The target was the SprT-like domain-containing protein from the Microgenomates group.

Target sequence: MRTNLYLSKRLDSIWENRFFDVPRKNKIDIRFGRAANYRFGSIRYCYNDRSVRITINGRFQDEKYPDDIIDHTISHELCHYAHGFPTPGPRLSRYPHRGGIIDKEMTKRGLGHLITFYKSWVKAYIKSI

Starting nanobody, numbered sequentially along its chain: QVQLQESGGGLVQAGGSLRLSCTVSGRTLDDFAMGWFRQAAGKGREFVAAMSPKTGFTYHTDSVKGRFTISKDSAKNTMYLQMNSLKPEDTAVYYCAHSRGFSVYVLEEGYVNWGQGTQVTVSS

This is the structural model for those sequences.
């Protein structure tokens, strides 16, 4: 089973390699949350301590799910951080993946392969649940 | 073992300039992000500026943007902070530090080794 340490290592790698022009202005807390059918991740600003929490769907703790869905989700939330998200983090819809602005941002950062993976994978995933 | 040594501090009148240096030994400064912090008497340490050598990315806190410039000389393994248009509010001990990796951090928790500091005093 994947751990929160696994998430932290992937976050740092993606940040250093693809988001190196985005300064870390907040304490960043990344963790698995509750298992859900459709919500893959979220990002929230915690006003109490000015930290930022990235939450990954607890279903993805199971290693049968590919690493690429973890990486896609992390990269998606980092794009929101880079855009200066001013409010509670975005939520994926029941039919995930309608973010043209985020897809363009990820493509510009060399992460287009995660978008290609996501579009194909999500069709199979929805049928399997 | 990485060691950091600041130099170039001193007394300067308001409107003047100083250049601080941070010399790195033990490793190349190109192996990690580097930053400048400052601490005024009786206050916490605050972020001033940082750079990532991998990409040349630099970031400055708003209060020094346009007045301070962070740079490096890899041949001398030295980072610089050019401070222009100095104000009495810039009076502090200035510290350099490096991160574990290449990310630029605004928070001091992102930095793993620190220099001993150099005093900058700006008189009116």
């Amino acid at each position: 089973m994947r751990t929160n340490l696994y998430l932290s290592k992937r976050l740092d790698s993606i940040w250093e390699n693809r988001f190196f022009d985005v300064p870390r202005k907040n304490k960043i807390d990344i963790r698995f949350g509750r298992a859900a059918n459709y919500r893959f991740g979220s990002i929230r600003y915690c006003y109490n301590d000015r930290s930022v929490r990235i939450t990954i769907n607890g279903r993805f703790q199971d290693e049968k799910y590919p690493d690429d869905i973890i990486d896609h989700t992390i990269s998606h939330e980092l794009c929101h951080y880079a855009h200066g998200f001013p409010t509670p983090g975005p939520r994926l819809s029941r039919y995930p993946h309608r973010g043209g602005i985020i897809d363009k941002e990820m493509t510009k950062r060399g992460l287009g392969h995660l978008i290609t993976f996501y579009k194909s994978w999500v069709k199979a995933y929805i049928k399997s649940i | 073992q990485v060691q950091l040594q600041e130099s170039g501090g001193g007394l300067v009148q308001a409107g003047g300039s100083l250049r601080l240096s941070c010399t790195v030994s033990g490793r190349t400064l190109d192996d990690f992000a580097m930053g400048w912090f400052r601490q005024a008497a009786g206050k916490g340490r605050e972020f001033v500026a940082a750079m990532s050598p991998k990409t040349g990315f630099t970031y400055h806190t708003d209060s020094v943007k346009g007045r301070f410039t962070i740079s490096k000389d890899s041949a001398k393994n030295t980072m610089y902070l050019q401070m222009n248009s100095l104000k009495p509010e810039d009076t502090a001990v200035y510290y350099c530090a490096h991160s574990r990796g290449f990310s630029v951090y605004v928070l001091e928790e992102g930095y793993v080794n620190w220099g001993q500091g150099t005093q900058v005093t700006v008189s009116s």

Every structure and binding verdict below came from computation, not from experimental measurement.

## Candidate 1: positions 105 and 106

With Y to G at position 105 and V to W at position 106, both in CDR3, predicted binding seemed far weaker than for the starting nanobody, which remained the parent sequence. Binder Y105 had rested against target R24 and hydrogen bonded to it, while V106 paired backbones with R24 and touched target K25. The candidate had no reliable pose, and neither replacement could be blamed individually.

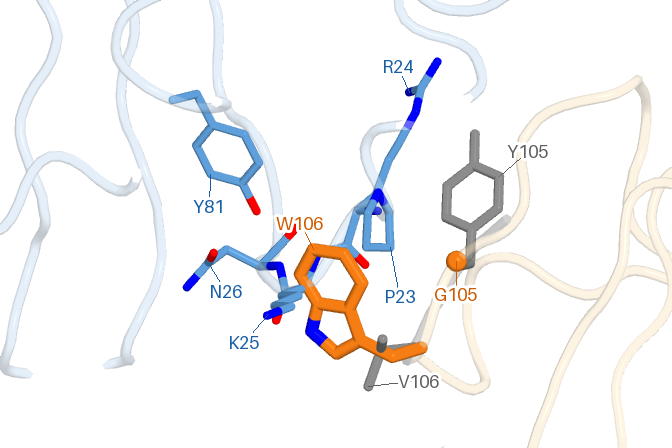
Y to G at position 105 and V to W at position 106 are overlaid on the earlier pose near target R24 and K25, with old side chains gray, new ones orange and target residues blue. Dashes in these pictures mark polar contacts in a single prediction; the description keeps to bonds found in a majority of the models.

## Candidate 2: position 59

For Y to N at position 59, in CDR2, the computed call was that binding went sharply down. Binder Y59 had lain against target P23 and K25 and hydrogen bonded to the lysine. No trustworthy pose emerged, but asparagine was plausibly too small to do the work of the ring and its hydroxyl.

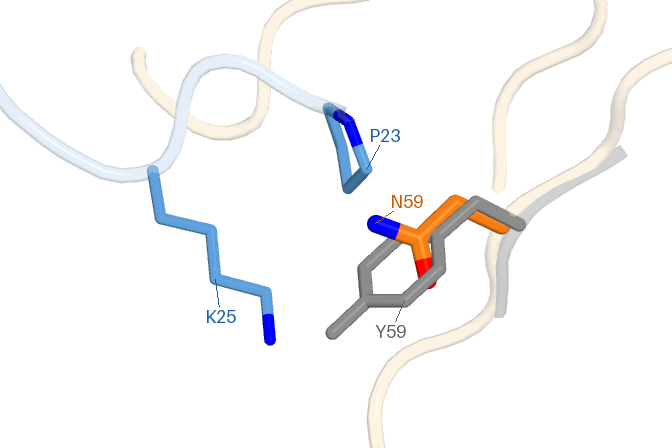
Y to N at position 59 is overlaid on the earlier pose beside target P23 and K25.

## Candidate 3: position 59

The replacement Y to E at position 59 was predicted to worsen binding. Glutamate still touched target P23 and formed a salt bridge with K25, while binder K54 gained contact with target F20 and binder S103 gained hydrogen bonds to target E16. The charge pair may explain why glutamate cost less than asparagine, but it apparently could not substitute for tyrosine lying along the lysine.

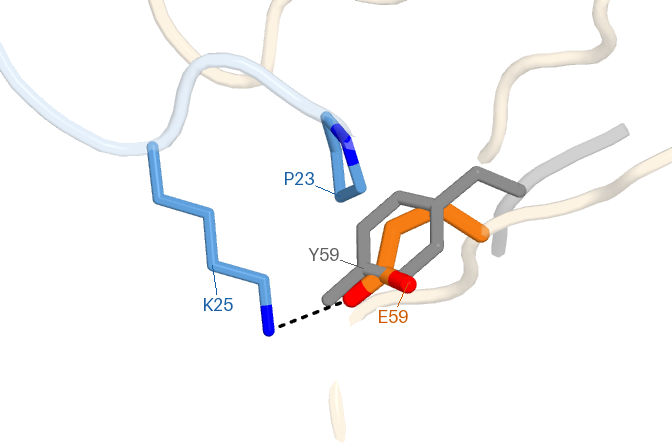
Y to E at position 59 is shown with target P23 and K25.

## Candidate 4: position 101

In models of the complex, the candidate with G to L at position 101, in CDR3, bound more favorably than the parent sequence. Glycine had only grazed target E16, whereas leucine settled against both D12 and E16. Binder R100 also gained a salt bridge with target D12, so the benefit probably came from fuller engagement of this acidic helix. The replacement was carried forward.

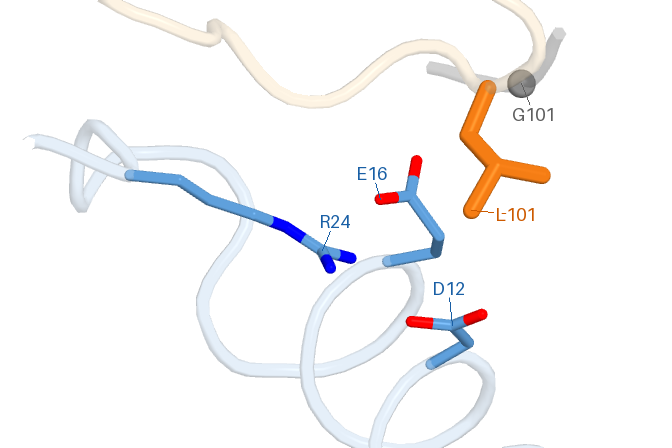
G to L at position 101 is shown with target D12, E16 and R24.

## Candidate 5: position 103

With S to T at position 103, in CDR3, predicted binding seemed about level with the parent sequence. Serine had hydrogen bonded to target E16 and R24, while threonine instead leaned on target W15 and R24. Packing from the added methyl group may have offset the lost polar bonds. The parent sequence stayed unchanged.

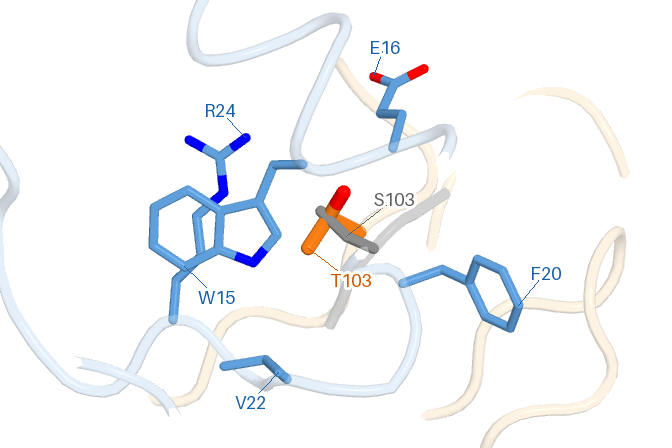
S to T at position 103 is shown with target W15, E16 and R24.

## Candidate 6: positions 103 and 105

For S to T at position 103 together with Y to S at position 105, the computed call was that binding went up. Binder T103 now nestled against target W15 and E16 and hydrogen bonded to R24. Binder S105 only brushed that arginine, giving up the tyrosine's packing and hydrogen bond, and binder L101 lost contact with target E16.

Since T103 alone had been neutral, the replacement at 105 made the difference in this setting, perhaps by leaving room for threonine and target R24 to fit together. S105 was never tried without T103, and both were carried forward.

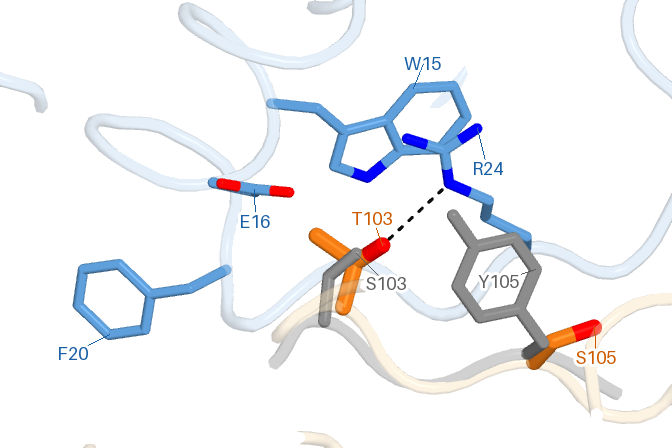
S to T at position 103 and Y to S at position 105 are shown with target W15, E16, F20 and R24.

## Candidate 7: position 57

The replacement F to Y at position 57, in CDR2, was predicted to worsen binding greatly. Phenylalanine had covered target D21 and P23. Tyrosine kept D21 and hydrogen bonded to its backbone, but left P23. CDR3 gained some contacts with target E16 and P23, yet binder T103 lost its hold on target E16 and R24. Accommodating one hydroxyl may therefore have disturbed the fit of both loops.

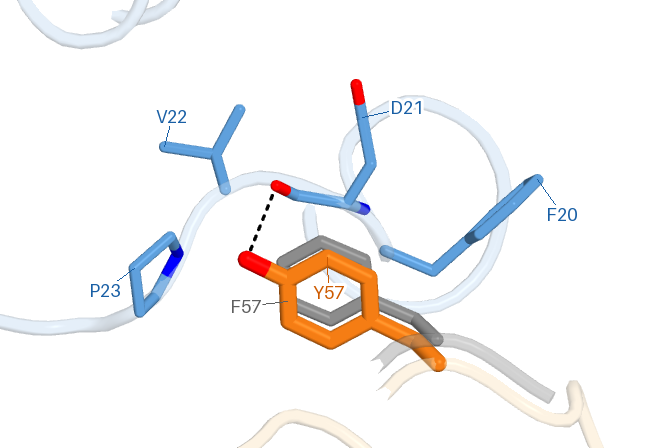
F to Y at position 57 is shown with target F20, D21, V22 and P23.

## Candidate 8: position 54

In the modelled complex, the candidate with K to R at position 54, in CDR2, bound about as favorably as the parent sequence. Lysine had made no consistent contact, and arginine merely skimmed target E16 and N17. Exchanging positive side chains at the rim apparently mattered little, and lysine was kept.

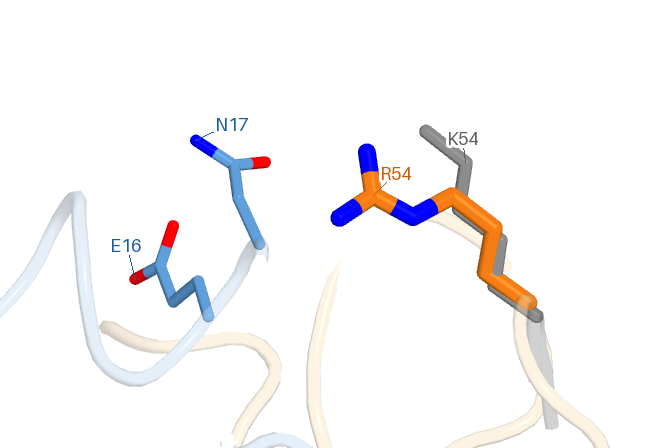
K to R at position 54 is shown with target E16 and N17.

## Candidate 9: positions 59 and 105

With Y to D at position 59 and S to G at position 105, predicted binding seemed far weaker than for the parent sequence. Binder Y59 had engaged target P23 and K25, while S105 had scarcely reached target R24. The candidate could not be placed reliably. Earlier results made the loss of tyrosine a likely cause, though a more flexible glycine could have contributed.

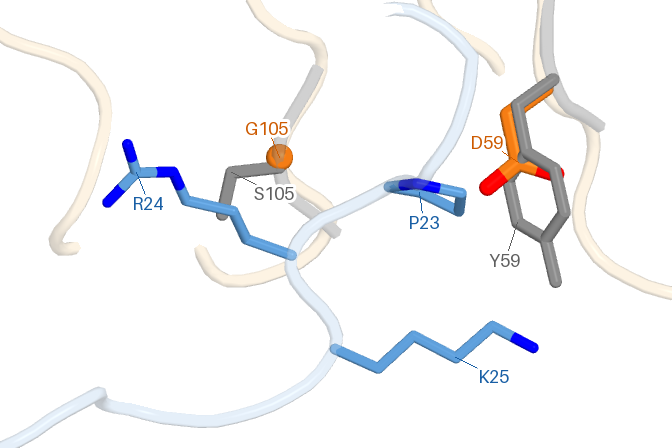
Y to D at position 59 and S to G at position 105 are overlaid on the earlier pose near target P23, R24 and K25.

## Candidate 10: positions 55 and 101

For T to H at position 55, in CDR2, with L to P at position 101, the computed call was that binding fell steeply. Binder T55 had rested on target F20, and binder L101 on target D12. Histidine adds bulk and proline restricts the backbone, but without a dependable pose or separate tests, the cause stayed unresolved.

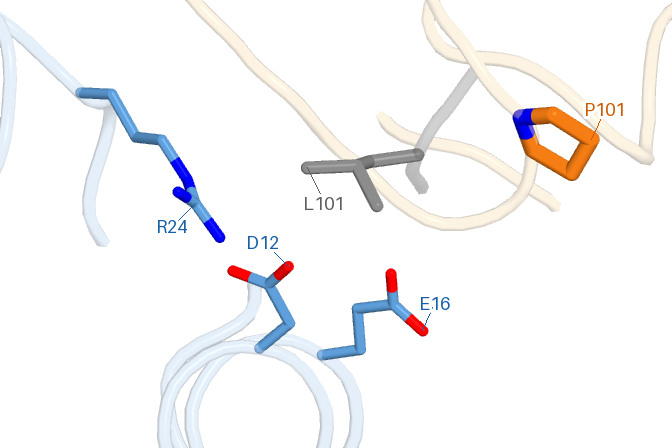
L to P at position 101 is overlaid on the earlier pose near target D12, E16 and R24.

## Candidate 11: positions 59 and 101

Combining Y to I at position 59 with L to I at position 101 was predicted to worsen binding greatly. The old residues had contacted target P23 and K25, and target D12, respectively, and no credible pose was found for the new ones. Isoleucine lacks tyrosine's ring and hydroxyl, which made position 59 a suspect without clearing position 101.

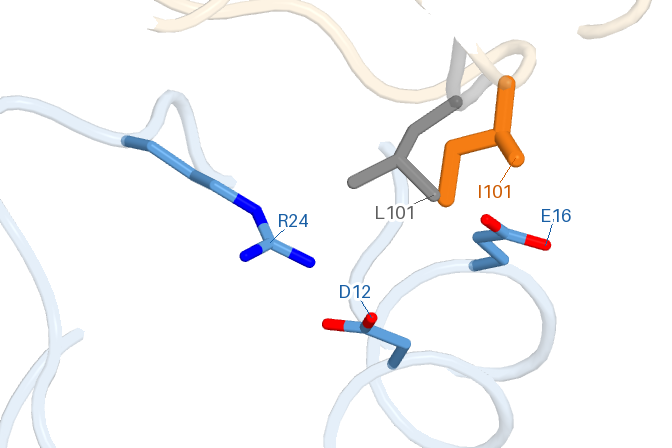
L to I at position 101 is overlaid on the earlier pose near target D12, E16 and R24.

## Candidate 12: position 55

In models of the complex, the candidate with T to N at position 55 bound less favorably than the parent sequence. Both residues touched target F20, and binder K54, L101 and V104 even gained contacts, so the contacts did not explain the decline. Threonine's methyl group may simply have suited the aromatic ring better than a polar amide did.

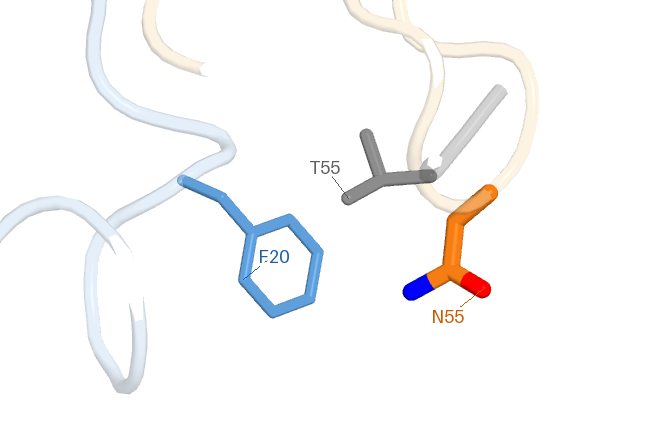
T to N at position 55 is shown with target F20.

## Candidate 13: positions 55 and 57

With T to R at position 55 and F to Y at position 57, predicted binding seemed weaker than for the parent sequence. Arginine hardly reached target F20, where threonine had sat. Binder Y57 lay against target F20 and D21 and bonded to the D21 backbone, but again missed P23. The loss was smaller than with Y57 alone, so R55 may have helped accommodate the tyrosine.

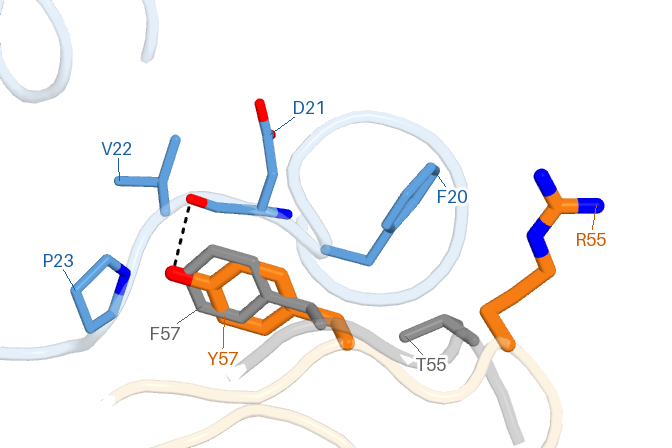
T to R at position 55 and F to Y at position 57 are shown with target F20, D21 and P23.

## Candidate 14: position 57

For F to G at position 57, the computed call was that binding went far down. Packing against target D21 and P23 vanished with the ring. Binder Y59 also let go of target K25, and binder L101 of target D12, although T103 gained packing on target R24. These wider losses suggested that phenylalanine helped seat the whole nanobody.

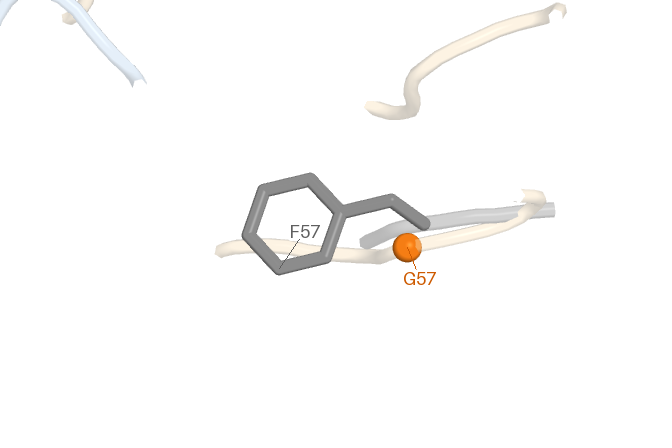
F to G at position 57 is shown with the old binder laid onto the new pose and no target residue near enough to draw.

## Candidate 15: position 102

The replacement F to R at position 102, in CDR3, was predicted to improve binding. Phenylalanine had pressed against target E16, and arginine kept that contact while adding a salt bridge. A long side chain with a positive tip probably suited this acidic spot better, even though binder F57 lost contact with target P23. R102 was carried forward.

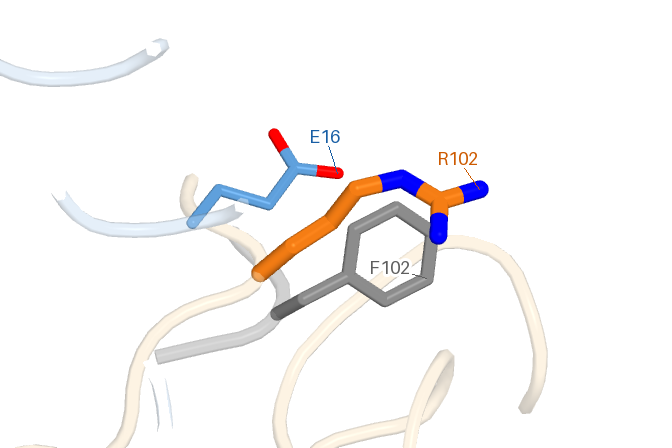
F to R at position 102 is shown with target E16.

## Candidate 16: position 106

In the modelled complex, the candidate with V to D at position 106 bound far less favorably than the parent sequence. Aspartate retained valine's backbone bond to target R24 and its packing on K25, and added a salt bridge to that lysine. Binder K54 also reached target E16. These contacts did not account for the loss. Possibly the carboxylate was costly to strip of water, or valine better supported an extended backbone.

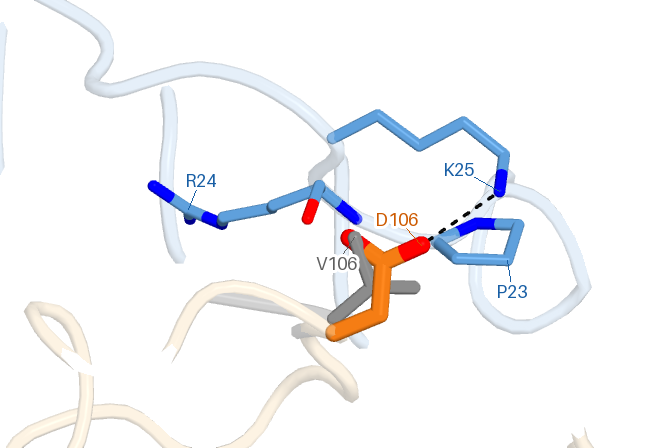
V to D at position 106 is shown with target P23, R24 and K25.

## Candidate 17: position 101

With L to G at position 101, predicted binding seemed roughly level with the parent sequence. Leucine by then rested on target R24, whereas glycine only grazed E16, and binder F57 regained target P23. Leucine's earlier advantage had apparently faded as the loop changed, perhaps because binder R102 now held the helix. L101 was retained.

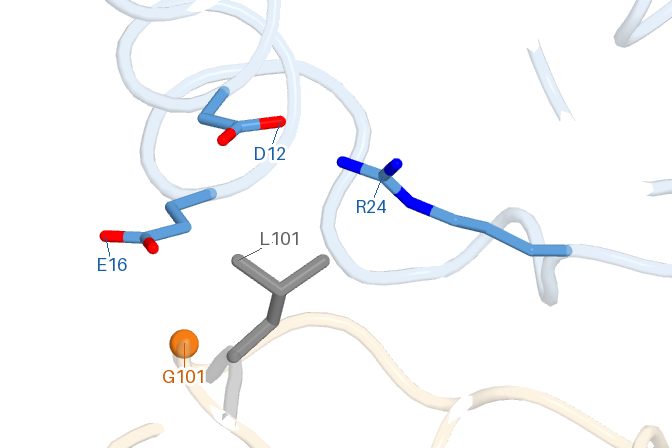
L to G at position 101 is shown with target D12, E16 and R24.

## Candidate 18: position 101

For L to F at position 101, the computed call was that binding stayed about flat. Phenylalanine lay on target R24 as leucine had, while binder K54 and S105 gained packing on target E16 and R24, respectively. Side chain size now appeared to matter little here, and the parent sequence stood.

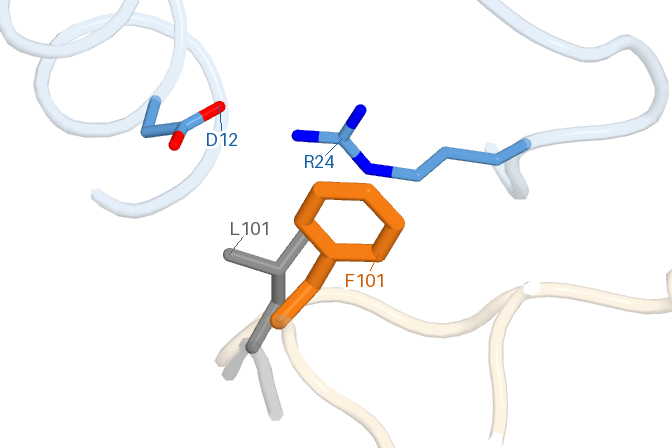
L to F at position 101 is shown with target D12 and R24.

## The resulting design

The best design overall was candidate 15: QVQLQESGGGLVQAGGSLRLSCTVSGRTLDDFAMGWFRQAAGKGREFVAAMSPKTGFTYHTDSVKGRFTISKDSAKNTMYLQMNSLKPEDTAVYYCAHSRLRTVSVLEEGYVNWGQGTQVTVSS

It carried G to L at position 101, F to R at position 102, S to T at position 103 and Y to S at position 105. Its predicted binding was far better than at the start, and its interface was modelled with confidence.

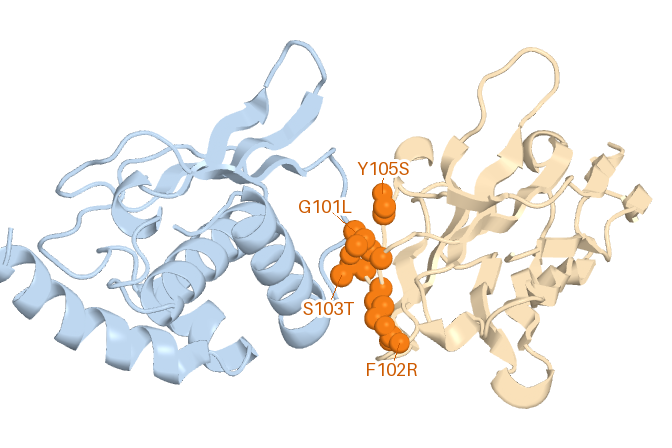
The whole final complex is shown with the target pale blue, the binder pale orange and the side chains that differ from the start as orange spheres.

## What the predictions favored

In CDR2, the predictions favored the original packing residues along the target loop: T55 against target F20, F57 against F20 and D21, and Y59 against P23 with a hydrogen bond to K25. Every candidate that altered any of these three fared worse.

In CDR3, they favored a long, positive residue at 102 facing target E16, and threonine at 103 against target W15, E16 and R24, paired with a small serine at 105. Binder V104 and V106 bonded backbone to backbone with target R24 and, along with L107, supplied nonpolar packing on target P23, K25 and N26, though 104 and 107 were never varied. Position 101 accepted glycine, leucine or phenylalanine in the final loop.

The predictions argued against removing either aromatic ring at 57 or 59, adding a hydroxyl at 57, or placing an acid at 59 or 106. A salt bridge was favored where the binder met target E16, while target K25 was better served by uncharged side chains lying alongside it.